Mutating an antibody Fv against the FKBP-type domain of trigger factor

An aspartate on a strand of the target meets an arginine, a serine, a leucine and two tyrosines of the starting antibody. It belongs to the FKBP-type PPIase domain of trigger factor from Leifsonia xyli subsp. xyli, at a site that mixes acidic and hydrophobic residues. All structures here are modelled, so every effect on binding is a prediction rather than a measurement.

Target sequence: GDFAQIDLVAEIGGEEVDTAANISYEIGSGELIEGIDEALDTLTAGETTTFEAPLMGGDHEGENAQITVTLNAVKERELP

Starting Fv: VH: QVQLVQSGAEVKKPGASVKVSCKASGYTSTLYEVHWVRQAPGQGLEWMGRIVKDPSNTKYAPRLQDRVTMTRDTSTSTVYMELSSLRSEDTAVYYCARLSYLSQENYWGQGTTVTVSS VL: DVVMTQSPLSLPVTLGQPASISCKSSQSLLKSNGNNSLHWFQQRPGQSPRRLIYKGSNRMSGVPDRFSGSGSGTDFTLKISRVEAEDVGVYYCMQDFTYPITFGQGTRLEIK

Co-folded model of the target and the binder:
Amino acid sequence: GDFAQIDLVAEIGGEEVDTAANISYEIGSGELIEGIDEALDTLTAGETTTFEAPLMGGDHEGENAQITVTLNAVKERELP
Amino acid sequence: QVQLVQSGAEVKKPGASVKVSCKASGYTSTLYEVHWVRQAPGQGLEWMGRIVKDPSNTKYAPRLQDRVTMTRDTSTSTVYMELSSLRSEDTAVYYCARLSYLSQENYWGQGTTVTVSS
Amino acid sequence: DVVMTQSPLSLPVTLGQPASISCKSSQSLLKSNGNNSLHWFQQRPGQSPRRLIYKGSNRMSGVPDRFSGSGSGTDFTLKISRVEAEDVGVYYCMQDFTYPITFGQGTRLEIK
């Protein structure tokens, strides 16, 4: 339910192949790369971790990449 | 949420060039893989090409490769498509679309109408 | 170039009834990893296209479960189990198995 503000970097062989900066992700939604929710569970704001996951599209689809996630902030869902 | 914003409509004469921009709005996402697709009035979709992080791996549709150039300005998160030697057949709506390797997101720009007339 | 052939090109449907759209490719789109490089797009009137189905059968996030994709190799089908008014538009299949990327001609779905 909560939203994480995060940065993501995907690398293959040390070369960056995709990034997403300062995006809003609903934790548990399944909209981002496999493994992201587990990685975020290990972080508090300001921290970074790396995990491996298969890429979701493009010429590298299904290829394992090193994913670096930085948790910038966590925001609670706003209710009226 | 990342949205793609394209430059405004263009009216051009045959033989001219047009350069259409595509920019991420809101929070920054790197526009590494961007595809360009055009749609002539009343017609279907035609893929024009795609740019990736390494410009040497840019792919163009063979029908257009002599006339199309795709470039990126990383400082502004903007991708450009330039089509030269315009003909009336190039009249179309031109779309950019971002492909992400990290998510299921598939965002298209709003489209840019290019009209080529004498 | 891989030719993508859709049928029908015009599809009038009564609200609440099913719709089915065929897409055939001139060569197999099945990759060695078992994934089909075939995707379905919807273009509502006056709007940009959006992807509905990726890799033959996988729904994009936010796409209602009344949309389904099936098929493999050269023959693919998009089905809408119960057509709603918001489903009006043109549907395209697209292959990215090999360059250049190519689309089918489009199927115009209308409410009759």
């Amino acid at each position: 339910g909560d939203f994480a503000q995060i940065d993501l970097v995907a690398e293959i062989g040390g070369e960056e192949v995709d990034t997403a900066a300062n995006i809003s992700y609903e934790i548990g939604s399944g909209e981002l790369i496999e493994g992201i929710d587990e990685a975020l569970d290990t972080l508090t704001a300001g921290e970074t971790t790396t995990f491996e996951a298969p890429l979701m599209g493009g010429d590298h689809e299904g290829e394992n990449a090193q994913i670096t996630v930085t948790l910038n902030a966590v925001k609670e869902r706003e209710l009226p | 949420q990342v949205q793609l914003v394209q430059s405004g409509a263009e009216v051009k004469k045959p033989g001219a060039s047009v350069k259409v921009s595509c920019k991420a709005s809101g929070y920054t996402s790197t526009l590494y893989e961007v595809h360009w697709v055009r749609q002539a009035p009343g017609q279907g979709l035609e893929w024009m090409g795609r740019i990736v992080k390494d410009p040497s791996n840019t792919k163009y549709a063979p029908r257009l490769q002599d006339r199309v150039t795709m470039t990126r300005d990383t400082s502004t998160s903007t991708v450009y498509m330039e089509l030269s030697s315009l003909r009336s057949e190039d009249t179309a709506v031109y779309y950019c679309a971002r492909l992400s390797y990290l998510s299921q997101e598939n965002y298209w720009g709003q489209g840019t109408t290019v009209t080529v007339s004498s | 170039d891989v030719v993508m052939t859709q049928s029908p090109l015009s599809l009038p449907v009564t609200l609440g009834q099913p719709a089915s759209i065929s897409c055939k490719s001139s060569q197999s789109l099945l990759k060695s990893n078992g994934n089909n490089s075939l995707h379905w797009f919807q273009q509502r009137p006056g709007q940009s296209p959006r992807r509905l189905i990726y890799k033959g059968s996988n729904r994009m996030s936010g796409v209602p479960d009344r949309f389904s994709g099936s098929g493999s190799g050269t023959d693919f089908t998009l089905k809408i189990s119960r057509v709603e008014a918001e489903d009006v538009g043109v549907y395209y299949c697209m292959q990215d198995f090999t360059y250049p990327i190519t689309f089918g001609q489009g199927t115009r779905l209308e409410i009759k």

Binder residues are marked HC (heavy chain) or LC (light chain) and numbered sequentially along each chain; unmarked residues are the target's. The starting Fv serves as the current lead until a variant surpasses it.

The first variant puts arginine in place of HC Tyr27 and glycine in place of LC Asn35, residues that graze Asn22 and Glu61, respectively. Its predicted engagement with the target fades sharply. No reliable pose emerges, and the two mutations cannot be judged separately here.

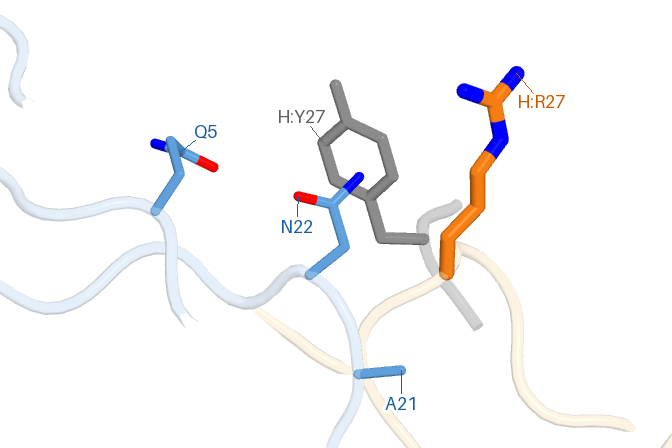
Arginine in place of HC Tyr27, laid onto the earlier design's pose, with the old side chain gray, the new one orange, and target Gln5, Ala21 and Asn22 blue. These views use one predicted model apiece and draw its polar contacts as dashes; only those that persist from model to model count as bonds in the text.

Leucine in place of HC Ser29, which brushes Ala21, comes with proline in place of HC Gln104, which rests on Met56 and shares a backbone hydrogen bond with Glu31. In short, better binding is predicted, and this becomes the current lead. The leucine skims Thr19, while the proline keeps Met56 but loses the hydrogen bond. LC Asn35 and LC Tyr99 gain contacts with Glu61 and Asp59, respectively. Proline may stiffen CDR-H3, but neither mutation can be credited alone.

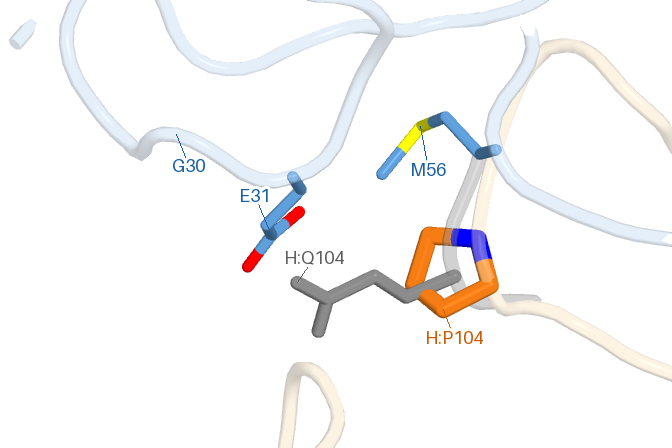
Proline in place of HC Gln104, with target Gly30, Glu31 and Met56.

Next comes phenylalanine in place of HC Leu102, a CDR-H3 residue lying against Leu8, Ala10, Asp18, Ile33 and Ile67. The computed outcome is positive for binding, and the mutation is kept. The ring trades packing against Ile33 for Val9, Thr19 and Ala20, while the backbone hydrogen bond to Ile33 persists. It probably fills this largely hydrophobic pocket more completely.

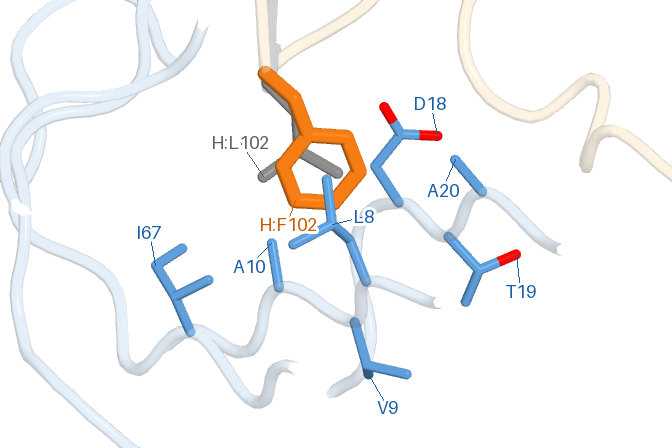
Phenylalanine in place of HC Leu102, with target Leu8, Val9, Ala10, Ala20 and Ile67.

Leucine in place of HC Tyr32 alters a CDR-H1 residue that hydrogen-bonds to Glu16 and lies along Glu16, Val17 and Asp18. With it, the binder is predicted to hold the target far less firmly. Leucine only grazes Asp18 and Thr19, suggesting that this strand needs tyrosine's reach and hydroxyl.

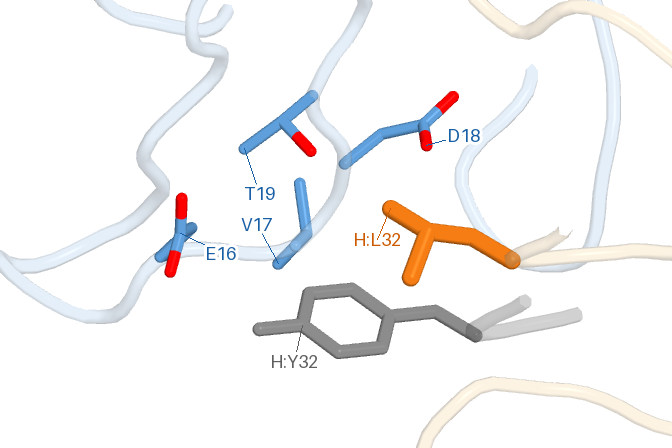
Leucine in place of HC Tyr32, with target Glu16 through Thr19.

Another variant has asparagine in place of HC Arg98, which forms a salt bridge with Asp18 and a hydrogen bond to the Thr19 backbone. Engagement is expected to fade. Asparagine makes no lasting contact, and HC Thr30 loses its bond to Thr19. A short, neutral side chain presumably cannot reach the aspartate or offset its charge.

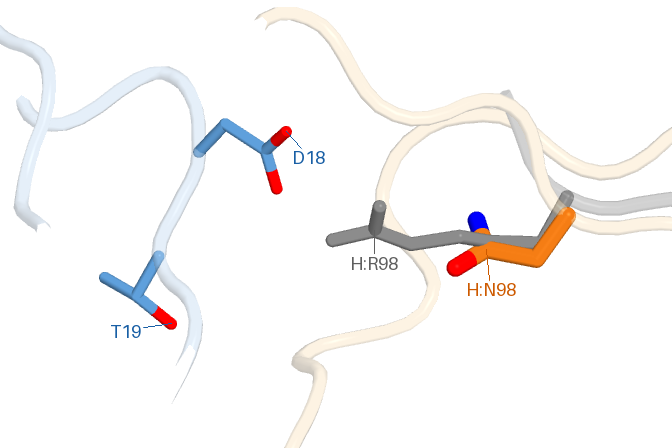
Asparagine in place of HC Arg98, with target Asp18 and Thr19.

Valine in place of HC Phe102 revisits the pocket lined by Leu8, Ala10 and Ile67. The prediction, briefly, is worse binding. Valine retains the backbone bond to Ile33 and adds one to Asp18, but packs against only Leu8 and Ile33, consistent with an underfilled pocket.

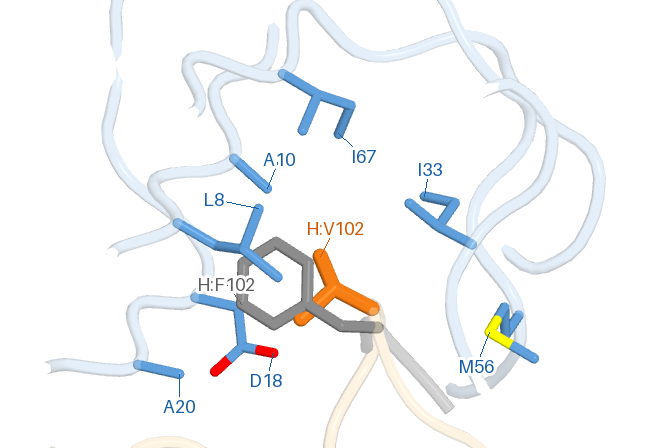
Valine in place of HC Phe102, with target Leu8, Ala10, Asp18, Ile33 and Ile67.

Lysine in place of HC Glu33 reverses a negative charge in CDR-H1 that sits near Asp59. Against the current lead, the computed outcome is strongly negative for binding. The model finds no dependable pose, so contacts cannot explain why an apparently complementary charge fares so poorly.

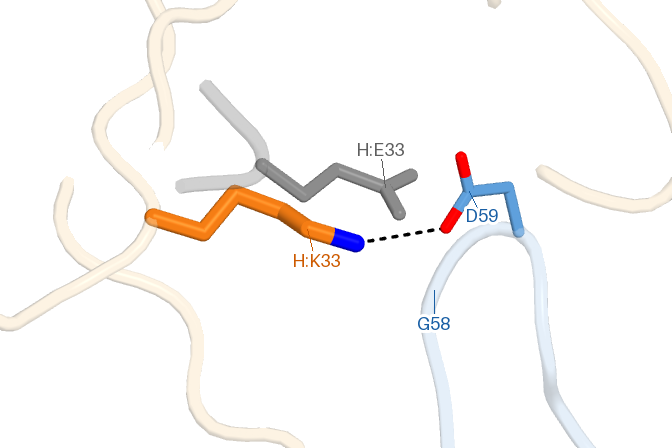
Lysine in place of HC Glu33, with target Gly58 and Asp59.

Aspartate in place of HC Asn57 changes a CDR-H2 residue with no persistent target contact. The modelled binder holds the target more firmly and becomes the current lead. The new carboxylate lies near the like-charged Asp59, LC Lys55 gains a bond to the Met56 backbone, and HC Pro104 loses its packing there. These shifts do not readily explain the gain.

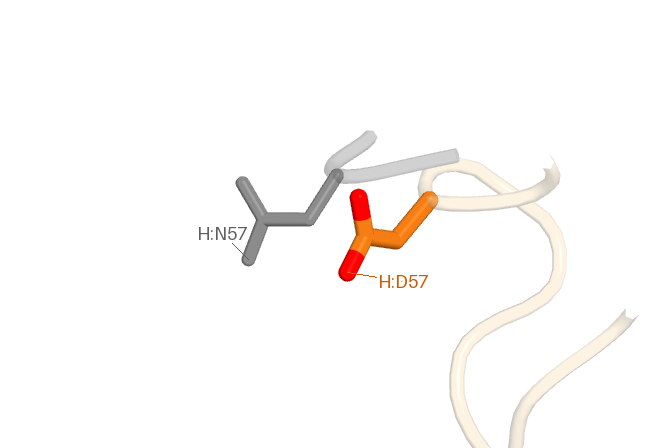
Aspartate in place of HC Asn57, with no target residue close enough to draw.

Isoleucine in place of HC Tyr101, which spans Val17, Asp18, Leu55, Gly57 and Gly58, is paired with tyrosine in place of HC Ser103, which touches Leu32. Predicted engagement falls steeply. Isoleucine loses Val17, Gly58 and a backbone hydrogen bond to Asp18, while the new tyrosine still touches only Leu32. Losing a ring that bridges strand and loop is a plausible cause, though neither mutation is tested alone.

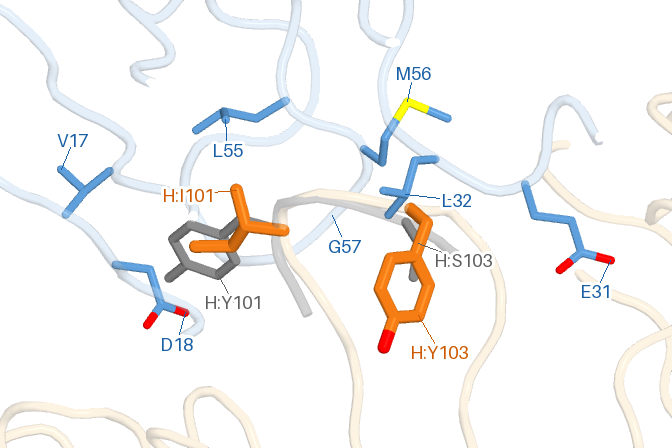
Isoleucine in place of HC Tyr101 and tyrosine in place of HC Ser103, with target Val17, Asp18, Leu32 and Leu55.

Asparagine in place of HC Thr30 and alanine in place of LC Ser61 change hydrogen-bond partners of Thr19 and Glu31, respectively. In sum, little change in binding is expected, and the current lead stands. Asparagine preserves its bond, whereas alanine keeps only packing, so the serine hydroxyl may be dispensable.

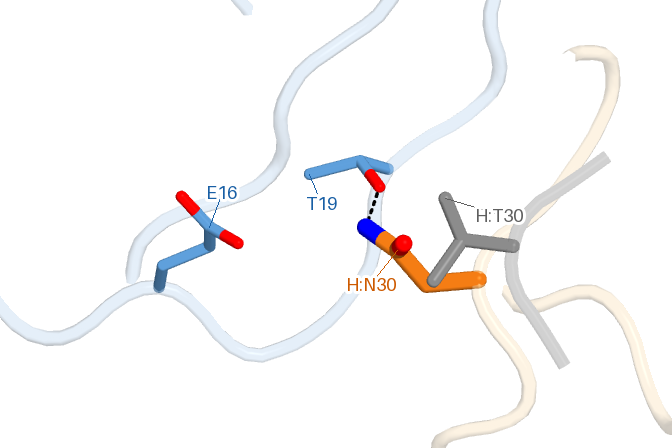
Asparagine in place of HC Thr30, with target Glu16 and Thr19.

Proline in place of LC Ile101 affects a CDR-L3 position without a stable target contact. The computed effect on binding is negative. Proline makes no such contact either, but LC Lys31, LC Asn33 and LC Asn35 all lose polar contacts with Glu61, while HC Glu33 and HC Tyr101 gain contacts nearby. The effect is probably indirect, perhaps through loop shape.

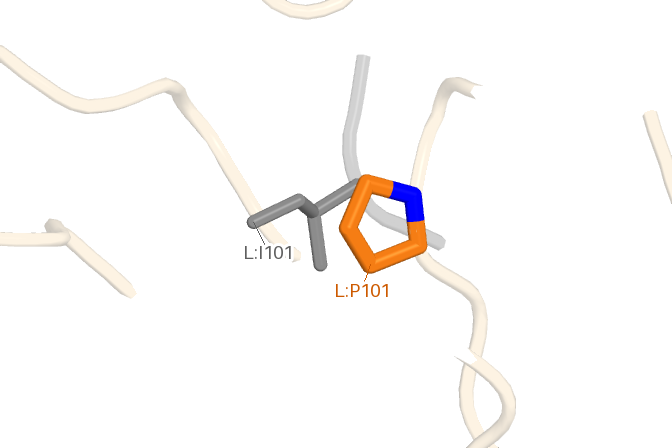
Proline in place of LC Ile101, with no target residue close enough to draw.

Proline in place of HC Leu99 alters a CDR-H3 residue that lightly touches Asp18, Gly57 and Gly58. With it, the binder is expected to grip more firmly, and the mutation is carried forward. Proline settles against Gly58, and HC Glu33 gains packing against Gly58 and Asp59 and a bond to the Asp59 backbone. A more rigid CDR-H3 may fit this target loop better. The same LC contacts with Glu61 disappear as in the preceding variant, so their loss alone is unlikely to explain that decline.

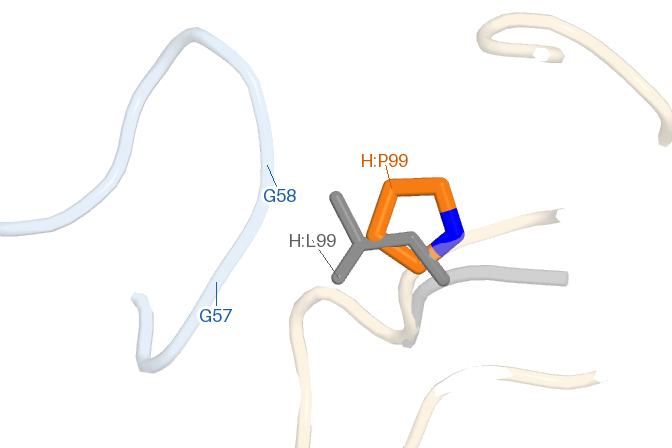
Proline in place of HC Leu99, with target Gly57 and Gly58.

Arginine in place of HC Tyr27, which now brushes Ala21, is then tried alone. Predicted engagement remains about steady, and the mutation is not kept. Arginine makes the same glancing contact. This points to glycine at LC position 35 as the first variant's liability, although the background has since changed.

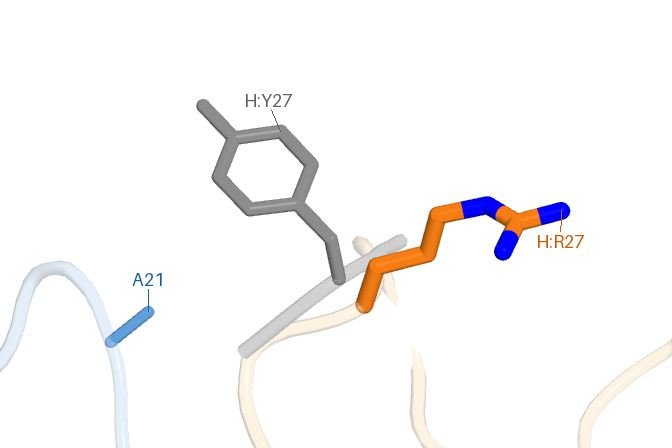
Arginine in place of HC Tyr27, with target Ala21.

Arginine in place of HC Glu33, which contacts Gly58 and Asp59, accompanies tyrosine in place of HC Phe102 in the Leu8 pocket. Put briefly, far worse binding is predicted, and no trustworthy pose results. A positive charge at HC position 33 echoes the lysine variant, and burying a hydroxyl may also be costly, but the effects cannot be separated.

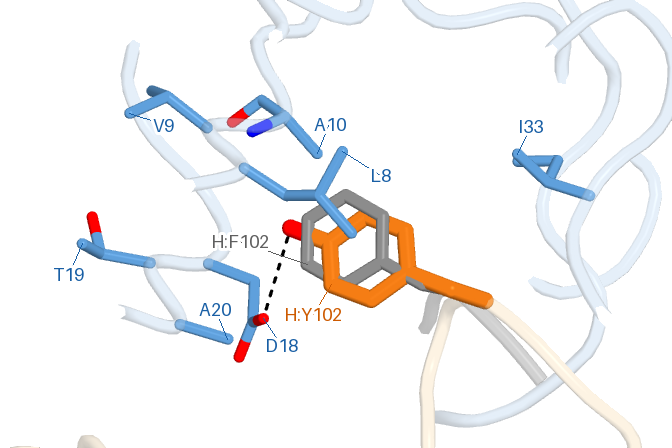
Tyrosine in place of HC Phe102, with target Leu8, Val9, Ala10, Asp18 and Ile33.

Tyrosine in place of HC Val52, which lies against Asp59, is combined with arginine in place of HC Phe102, the pocket residue. Relative to the current lead, the computed outcome is strongly negative for binding. The binder cannot be placed reliably; charge in a hydrophobic pocket, crowding near Asp59, or both could be responsible.

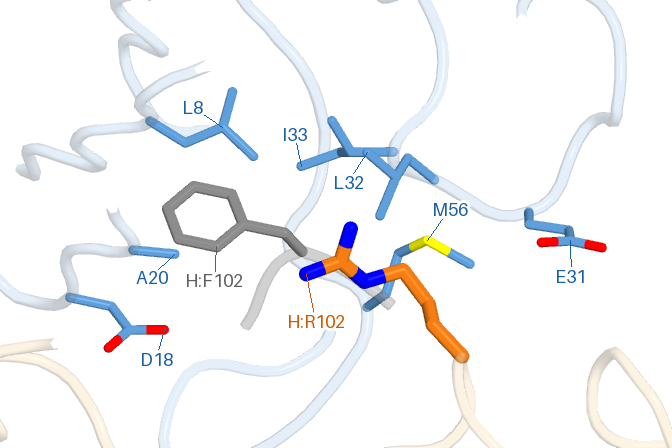
Arginine in place of HC Phe102, laid onto the earlier design's pose, with target Leu8, Asp18, Ala20 and Ile33.

The best design overall carries HC Leu29, HC Asp57, HC Pro99, HC Phe102 and HC Pro104, and is predicted to bind far better than the starting Fv.

Final Fv: VH: QVQLVQSGAEVKKPGASVKVSCKASGYTLTLYEVHWVRQAPGQGLEWMGRIVKDPSDTKYAPRLQDRVTMTRDTSTSTVYMELSSLRSEDTAVYYCARPSYFSPENYWGQGTTVTVSS VL: DVVMTQSPLSLPVTLGQPASISCKSSQSLLKSNGNNSLHWFQQRPGQSPRRLIYKGSNRMSGVPDRFSGSGSGTDFTLKISRVEAEDVGVYYCMQDFTYPITFGQGTRLEIK

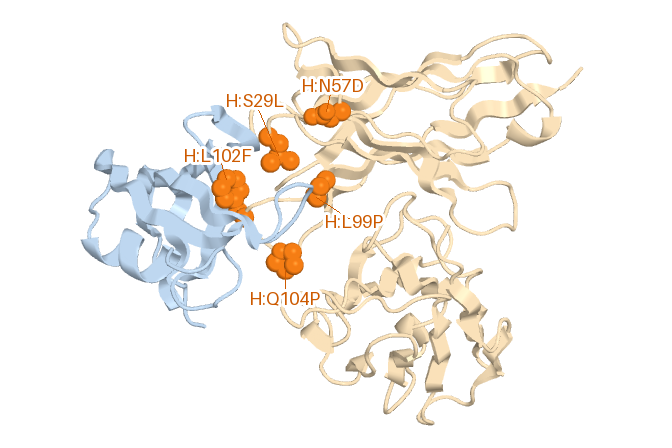
The whole final complex, with the target pale blue, the binder pale orange, and side chains that differ from the start as orange spheres.

The predictions favor an interface centered on CDR-H3, with a large, nonpolar ring at HC position 102 for the pocket of Leu8, Ala10 and Ile67, and the long, positive HC Arg98 paired with Asp18. They also favor HC Tyr32 along the Glu16 strand, proline at HC position 99 against Gly58, and probably HC Tyr101 bridging strand and loop. HC Leu29 and HC Pro104 are supported only as a pair, and HC Asp57 helps for unclear reasons. The predictions argue against a small side chain at HC position 102, less certainly against a polar or charged one, and against proline at LC position 101. Although the site is acidic, they give no general reward for added positive charge, and at HC position 33 they prefer glutamate.